Sequence changes in a minibinder against a Meloidogyne gamma-glutamylcyclotransferase AIG2-like domain-containing protein

Target sequence: MFLFVYGTLRRGFNNKNSEKLNFLSKWMGKAIVPNAKLYYIKGDEFDYPAMVLNYNDGRDNDGDEIKQTCSNTSVIGDVFQLLDPESTFVWLDEYEECGPESPKPTEYLRKQIKVKLIEDGNGMEINENCWISVNTYIWNWPVENENGDLIAPVVECIESGDWLLHTNNKNK

Starting binder: SLAMYLVILEDGRVRLEPNPEYQSTMSQEEITRLVDFLFEFYMALKDGDTKEAKRLLAEAKTWSPEAKYNALMLAEYITEAMQ

In silico complex, binder last:
């Protein structure tokens, strides 16, 4: 069972939860989520990312155009193979504040999606079309109003789709 | 034999792999507790917190025979890998 992370749990962070994920799982490489947007969330104690999927390439299920201010259509992250998915998702859901005791509506929902692998576990580029099903945390709150204005706590679109790159640039 | 293998990564980090040939009688609660113990023991060693490492070992010694054996043997392997 696979997990895709695009935020504070990505390989390259040194927090305790990232350490725990790396202890309990095998890094399988880097992947992208095509047709997805990454946003910057202003939190109370720390800031964090939100991934939103674009199912209709800018249109809803009725064919109406969905106005979006973010031009990025891909999100980059890391894929892990979990040693013990049952126990790992218990603490991950608590960390993401979408566990059974979390107040609803939760900011994230855990969902299965397909991602395209672009780098393997040895750091080697993958040029083939290699798609896998993964579990990941999808933002569950509104992002934009009908005019395309960002709704708090969303403060900006991350054009690169890369939380690690964006946070490194901000901390310069 | 043990329920898990220890893997040493190129950057010096340690992770666990399942032993697919191990026939466990541990409950899921016992497995989760074993995994949490191994991670906290690893972190205690990384932080140089010998008091916490000793406290964790003492706790594991009270467990069922299967869980105790796995905890103590894997803790020994973690200790050796970090030297």
């Amino acid at each position: 069972m696979f997990l895709f992370v695009y935020g504070t749990l990505r390989r390259g962070f040194n927090n305790k939860n990232s350490e725990k994920l790396n202890f309990l799982s095998k890094w399988m490489g880097k992947a992208i989520v095509p047709n997805a947007k990454l946003y910057y969330i202003k939190g109370d104690e720390f800031d964090y990312p939100a991934m939103v999927l674009n199912y209709n390439d800018g249109r809803d299920n009725d064919g109406d155009e969905i106005k979006q201010t973010c031009s990025n259509t891909s999100v980059i992250g890391d894929v892990f193979q979990l040693l013990d998915p049952e126990s790992t998702f218990v603490w991950l859901d608590e960390y993401e504040e979408c566990g059974p005791e979390s107040p609803k509506p939760t900011e994230y929902l855990r969902k299965q999606i397909k991602v395209k692998l672009i780098e393997d576990g040895n750091g080697m580029e993958i040029n083939e079309n290699c798609w896998i099903s993964v579990n990941t945390y999808i933002w569950n709150w509104p992002v934009e109003n009908e005019n395309g204005d960002l709704i708090a706590p969303v403060v900006e679109c991350i054009e690169s789709g890369d939380w690690l790159l964006h946070t490194n640039n901000k901390n310069k | 034999s043990l329920a898990m293998y220890l893997v040493i990564l190129e950057d010096g980090r340690v992770r666990l792999e399942p032993n697919p040939e191990y026939q466990s009688t541990m409950s899921q609660e016992e497995i989760t507790r074993l995994v949490d113990f191994l991670f906290e023991f690893y972190m205690a060693l990384k932080d140089g917190d010998t008091k916490e490492a000793k406290r964790l070992l003492a706790e594991a010694k009270t467990w069922s025979p299967e869980a105790k054996y796995n905890a103590l043997m894997l803790a020994e392997y973690i200790t050796e890998a970090m030297q």

All structures and effects described here come from comparing computed predictions, and none is measured.

1. The binder variant Arg15→His/Leu16→Asn looks, by prediction, like a far worse binder than the baseline (the best design so far, here the starting one). In the baseline's second strand, Arg15 lies against target Phe23 and Lys26, while Leu16 touches target Phe23 and Leu83 and forms a backbone hydrogen bond with Phe23. The variant has no reliable placement, perhaps because polar asparagine suits this hydrophobic patch poorly.

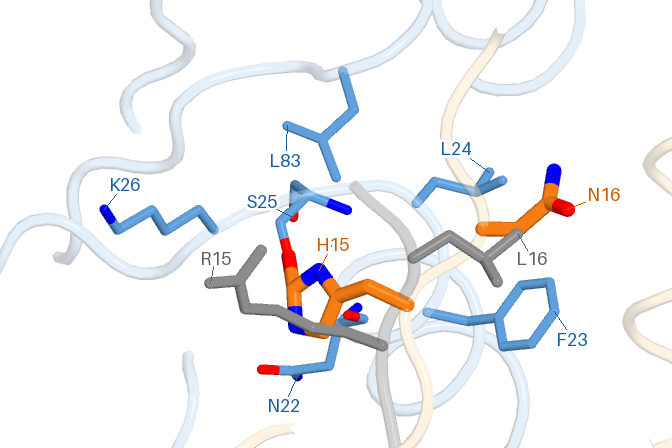
Arg15→His/Leu16→Asn near target Phe23, Lys26 and Leu83, with old side chains gray, new ones orange and target residues blue. Each close-up shows one of several predicted models, with close polar atoms joined by dashes; a bond that most other predictions lack is treated as absent in the text.

2. Given Ile8→Thr/Ile31→Met, the model expects greatly improved binding, and this design becomes the baseline. Position 8, in the first strand, has no steady target contact before or after, and position 31, in the first helix, loses a marginal one with target Asp84. Elsewhere, binder Tyr5 and Ile78 reach target Leu83 and Phe23 respectively, and binder Asp11 forms a salt bridge with target Arg11. The benefit therefore seems indirect.

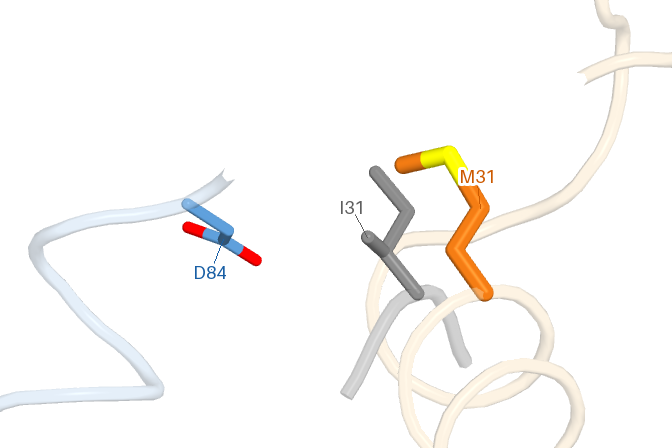
Ile31→Met beside target Asp84.

3. The binder bearing Arg15→Ile/Phe39→Glu/Glu40→Leu is predicted to engage the target far less tightly than the baseline does. Phe39, in the first helix, normally rests against target Lys16, Glu19, Lys20 and Phe23, and Glu40 pairs with that lysine at position 16. No dependable complex emerges, plausibly because an aromatic surface and a salt bridge are removed together, along with the arginine.

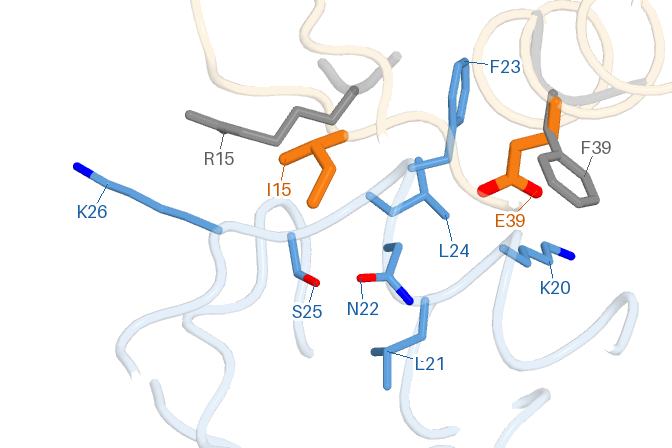
Phe39→Glu and Arg15→Ile near target Lys20, Phe23 and Lys26, with the variant laid onto the earlier design's pose.

4. Val14→Pro/Gln28→Phe renders the modelled binder less sticky toward the target. Pro14 meets target Phe23 more fully than valine did, while Phe28 trades a hydrogen bond to target Asp84 for packing against target Glu86, Ser87 and Val90. Neighbouring contacts also shift. The added packing may not repay the lost bond, or proline may distort the second strand.

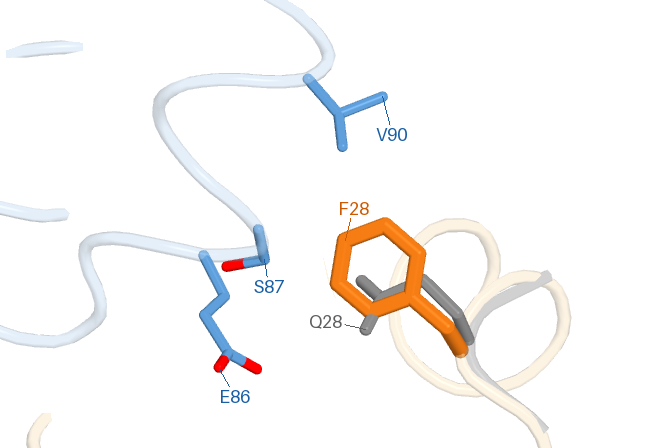
Gln28→Phe beside target Glu86, Ser87 and Val90, with the old binder laid onto the new pose.

5. The Val14→Leu/Phe39→Val variant looks much weaker than the baseline in the prediction, and its position on the target is uncertain. Valine keeps position 39 hydrophobic, but is probably too short to span target Lys16, Glu19, Lys20 and Phe23 as the ring does.

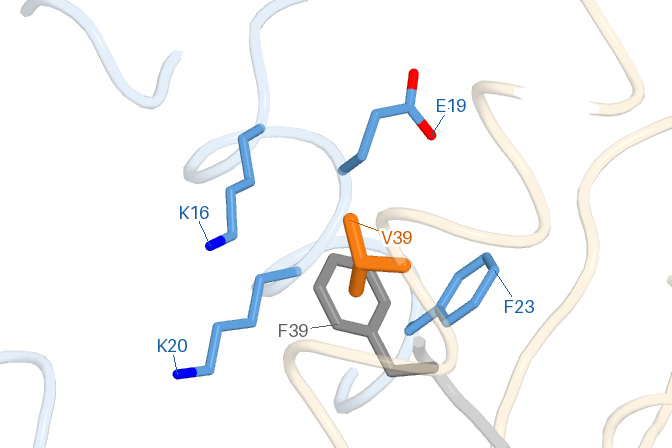
Phe39→Val with target Lys16, Glu19, Lys20 and Phe23.

6. With Phe39→Glu/Met43→Asn, expected binding is sharply diminished, and no credible arrangement is found. Both original residues lie against target Glu19 from successive helical turns. Their replacements remove nonpolar surface, and although Glu39 might pair with the target's lysines, it would also sit near that like-charged glutamate.

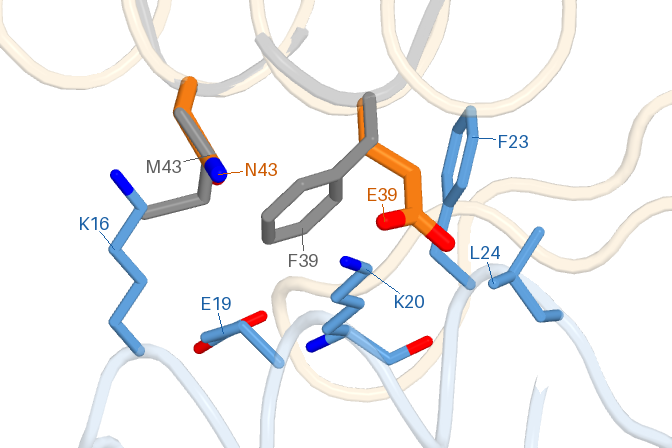
Phe39→Glu/Met43→Asn near target Lys16, Glu19, Lys20 and Phe23, with the variant laid onto the earlier design's pose.

7. Carrying Asp11→Glu/Tyr42→Asn, the binder is predicted to hold the target much less tightly. Glu11 preserves the loop's salt bridge to target Arg11, and Asn42 still touches target Phe23. Binder Arg15, however, leaves target Phe23 and Lys26 for a hydrogen bond to the backbone of target Asn22. A small amide probably covers Phe23 less well than tyrosine's ring.

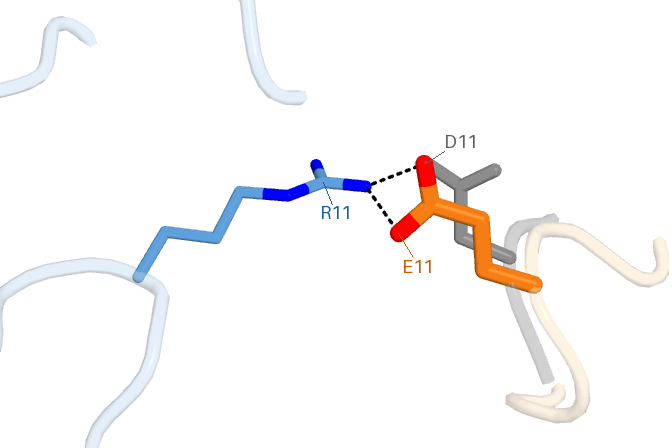
Asp11→Glu beside target Arg11.

8. Val14→Leu/Tyr77→Met makes the binder stickier in the model, and both changes enter the baseline. Leu14 settles against target Phe23, which valine only grazed, while binder Ile78 loses its contact there. Position 77, in the third helix, has no steady target contact in either form. Leucine's longer reach is a plausible cause, which suggests that design 5 suffered mainly from its change at position 39.

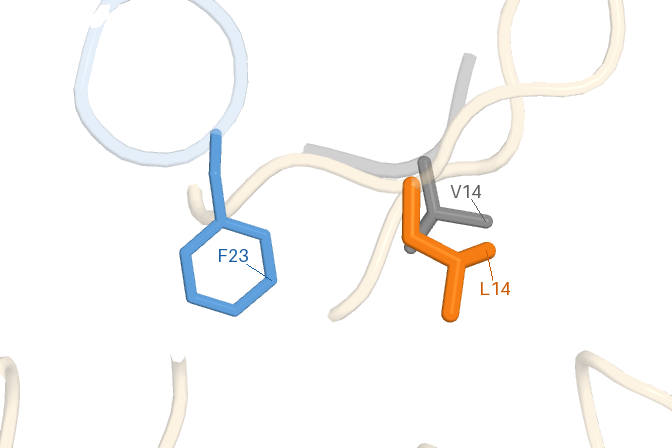
Val14→Leu beside target Phe23.

9. The Leu14→Val/Pro18→Asn/Val35→Ser variant appears about equal to the baseline in predicted binding and is not retained. Val14 keeps contact with target Phe23, and Asn18 stays against target Leu83 while hydrogen-bonding to its backbone. Ser35 only brushes target Phe23 and Leu24, whereas valine rested on Leu24. Binder Thr32 gains a hydrogen bond to target Asp84, so new polar contacts may offset lost packing.

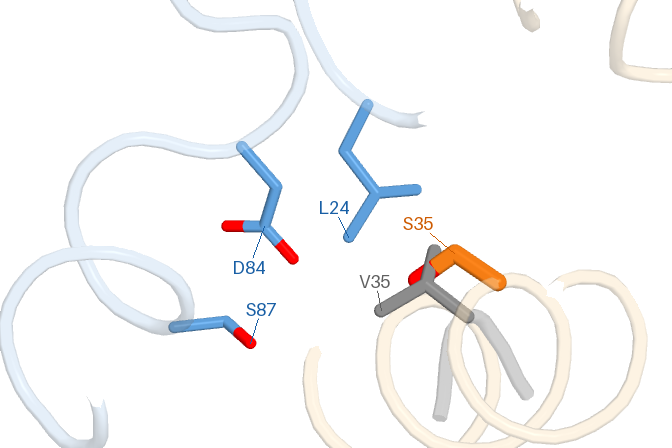
Val35→Ser near target Leu24, Asp84 and Ser87.

10. Given Arg15→Leu/Lys46→His, the model expects diminished binding. Leu15 shifts from target Phe23 to Ser25 and Leu83, keeping Lys26, while His46 loses the salt bridge that lysine made with target Glu19. Binder Gln28 also loses its hydrogen bond to target Asp84. Shorter and mostly uncharged, histidine is probably a poor partner for the glutamate.

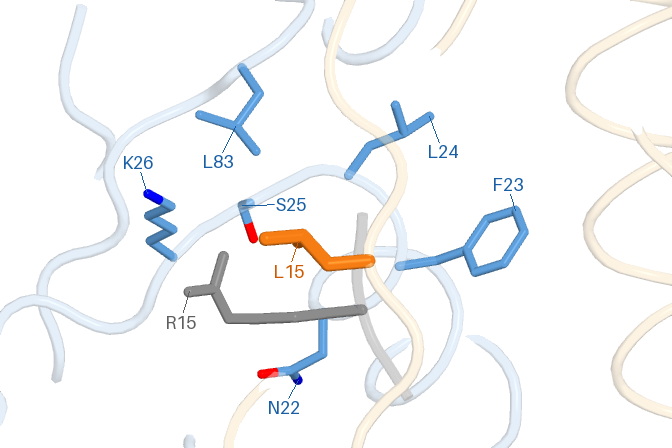
Arg15→Leu near target Phe23, Ser25, Lys26 and Leu83.

11. The binder bearing Leu14→Phe/Leu38→Glu engages the target far more weakly in the prediction and cannot be placed reliably. Both leucines press on target Phe23, one from the strand and one from the helix. Glutamate would bring a charge into this hydrophobic cluster, and phenylalanine might crowd it.

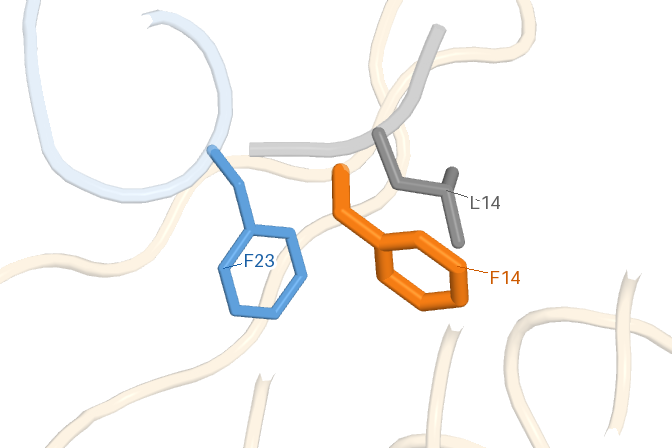
Leu14→Phe beside target Phe23.

12. Gln28→Lys/Glu40→Tyr/Tyr42→Asn leaves the modelled binder far less sticky, with no trustworthy docking. The original side chains hydrogen-bond to target Asp84, pair with target Lys16 and cover target Phe23, respectively. Lysine might suit the acidic Asp84 and Glu86, but any such benefit seems outweighed by losses along the helix.

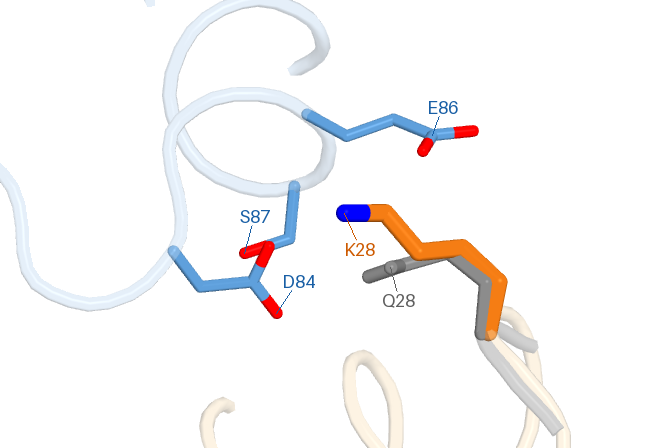
Gln28→Lys near target Asp84, Glu86 and Ser87, with the variant laid onto the earlier design's pose.

13. The Tyr5→Thr/Lys46→Met variant is predicted to be a worse binder than the baseline. Thr5 no longer reaches target Leu83, and neutral Met46 cannot pair with target Glu19. Binder Arg13 takes up that salt bridge, but binder Leu16 loses Leu83 and binder Gln28 its bond to target Asp84. As in design 10, the result is consistent with a useful role for Lys46.

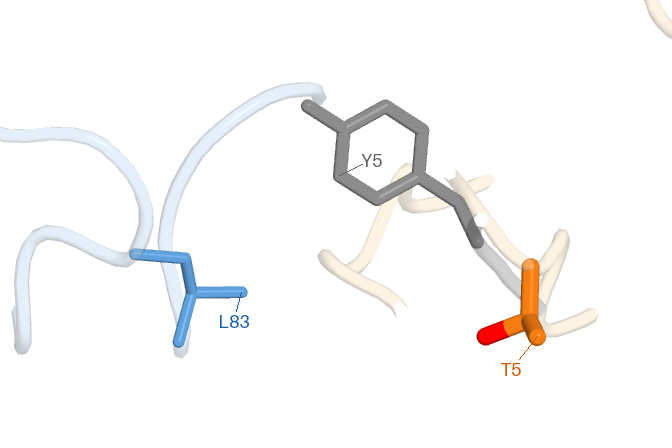
Tyr5→Thr beside target Leu83.

14. With Arg15→Pro/Phe39→Leu, expected binding falls steeply, and the complex is poorly defined. Proline could disturb the strand next to the backbone bond between binder Leu16 and target Phe23. Leucine, although larger than the valine of design 5, lacks the flat face that Phe39 presents to the target helix.

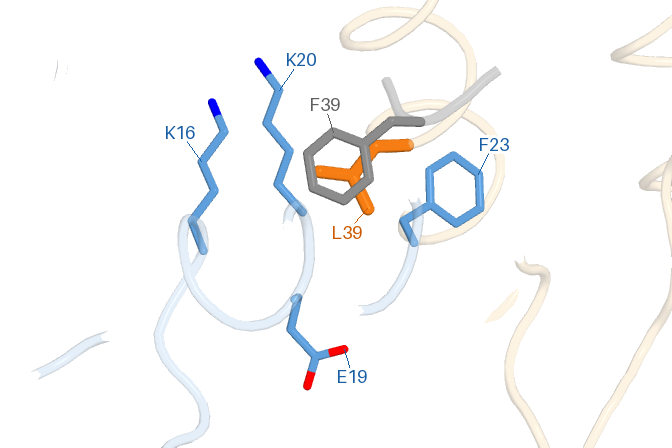
Phe39→Leu with target Lys16, Glu19, Lys20 and Phe23.

15. The binder bearing Val35→Leu/Asp36→Asn/Lys61→Arg is predicted to engage the target more tightly and becomes the baseline. Leu35 keeps target Leu24 and extends to target Asp84, while Asn36 replaces a salt bridge to target Lys20 with a hydrogen bond. Position 61, in the second helix, remains without steady contact. Fuller packing at position 35 may explain the gain, and a charge at 36 appears dispensable.

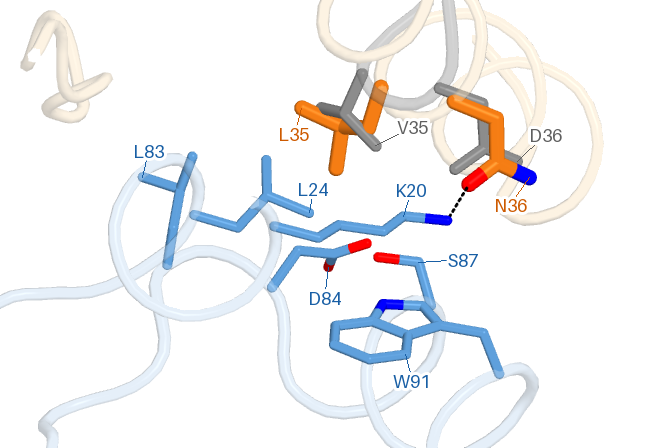
Val35→Leu/Asp36→Asn near target Lys20, Leu24, Asp84 and Trp91.

16. Met4→Tyr/Leu45→Val makes the binder much less sticky in the model. Neither original residue contacts the target steadily, and of the replacements only Tyr4 grazes it, at Asp84. Binder Tyr5 and Leu16 lose target Leu83, while binder Arg13 gives up a hydrogen bond to target Asn14 and approaches the like-charged target Arg11. The local contacts explain little, so altered packing within the binder may be responsible.

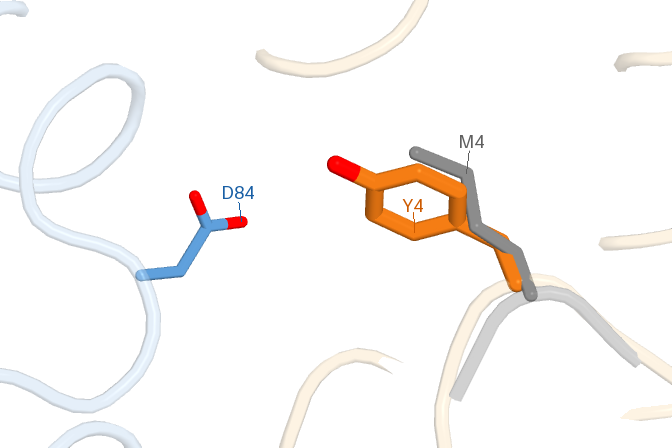
Met4→Tyr beside target Asp84, with the old binder laid onto the new pose.

17. The Phe39→Leu/Tyr42→Glu variant looks far worse than the baseline in predicted binding and finds no convincing position. Both original rings lie against target Phe23. Exchanging them for a smaller aliphatic group and a carboxylate probably dismantles much of that hydrophobic contact.

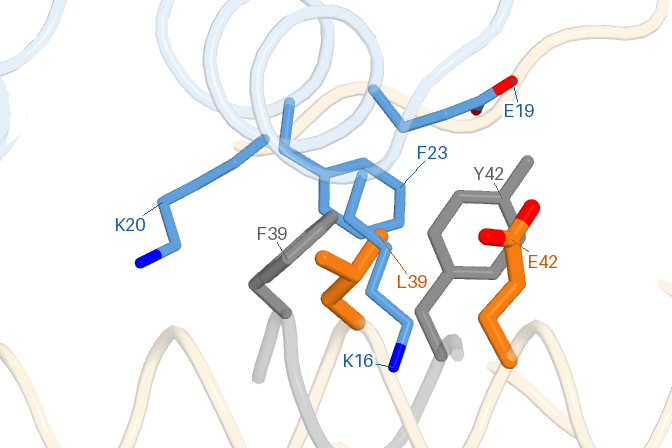
Phe39→Leu/Tyr42→Glu with target Lys16, Glu19, Lys20 and Phe23.

18. Given Leu14→Arg/Arg15→Thr, the model expects greatly diminished binding. Arg14 leaves target Phe23 for Ser25 and Lys26, where Arg15 previously lay, and Thr15 touches Phe23 and hydrogen-bonds to its backbone. Binder Leu16 loses its own backbone bond to Phe23, and binder Arg13 its bond to target Asn14. The strand seems to have slipped into a less favourable alignment.

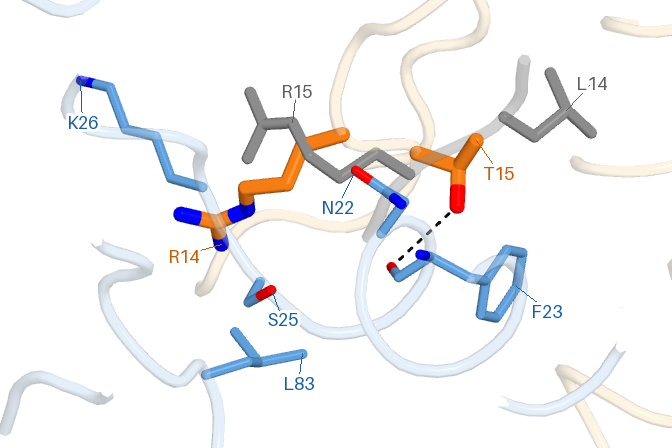
Arg15→Thr/Leu14→Arg near target Phe23, Ser25 and Lys26.

The best design overall is design 15, which carries Ile8→Thr/Val14→Leu/Ile31→Met/Val35→Leu/Asp36→Asn/Lys61→Arg/Tyr77→Met. Its interface is modelled with confidence, and it is predicted to bind far better than the starting binder.

Final binder: SLAMYLVTLEDGRLRLEPNPEYQSTMSQEEMTRLLNFLFEFYMALKDGDTKEAKRLLAEARTWSPEAKYNALMLAEMITEAMQ

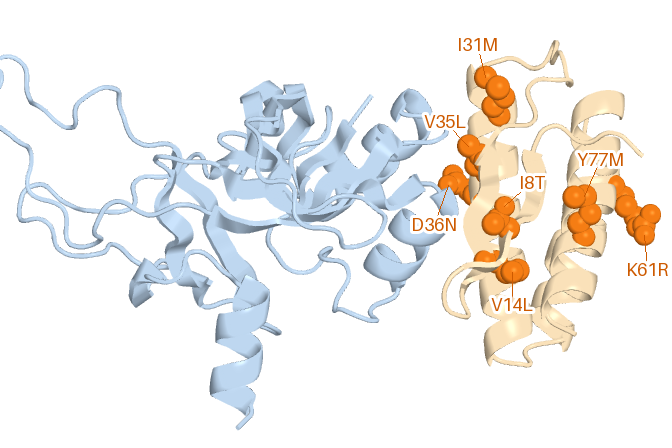
The whole final complex, with the target pale blue, the binder pale orange and side chains that differ from the start as orange spheres.

Because every design combines changes, the preferences of individual positions remain inferences. The predictions chiefly favour a hydrophobic enclosure of target Phe23, built from binder Leu14, Leu16, Leu38, Phe39 and Tyr42, with Leu16 also supplying a backbone hydrogen bond. Binder Tyr5, Leu16 and Pro18 cover target Leu83, although asparagine appears tolerable at 18, and leucine at 35 reaches target Leu24 and Asp84. Around this core, the favoured polar pairs are binder Glu40 with target Lys16, binder Lys46 with target Glu19, and binder Gln28 and Asn36 with target Asp84 and Lys20, respectively.

The predictions also favour keeping Phe39, Tyr42 and Arg15, since every design that replaces one of them fares worse. They argue against charged or small polar groups in place of the hydrophobic residues around target Phe23, and against proline at binder position 14 or 15. Positions with little direct contact also need care, as changes there accompany both a large predicted gain and a large predicted loss.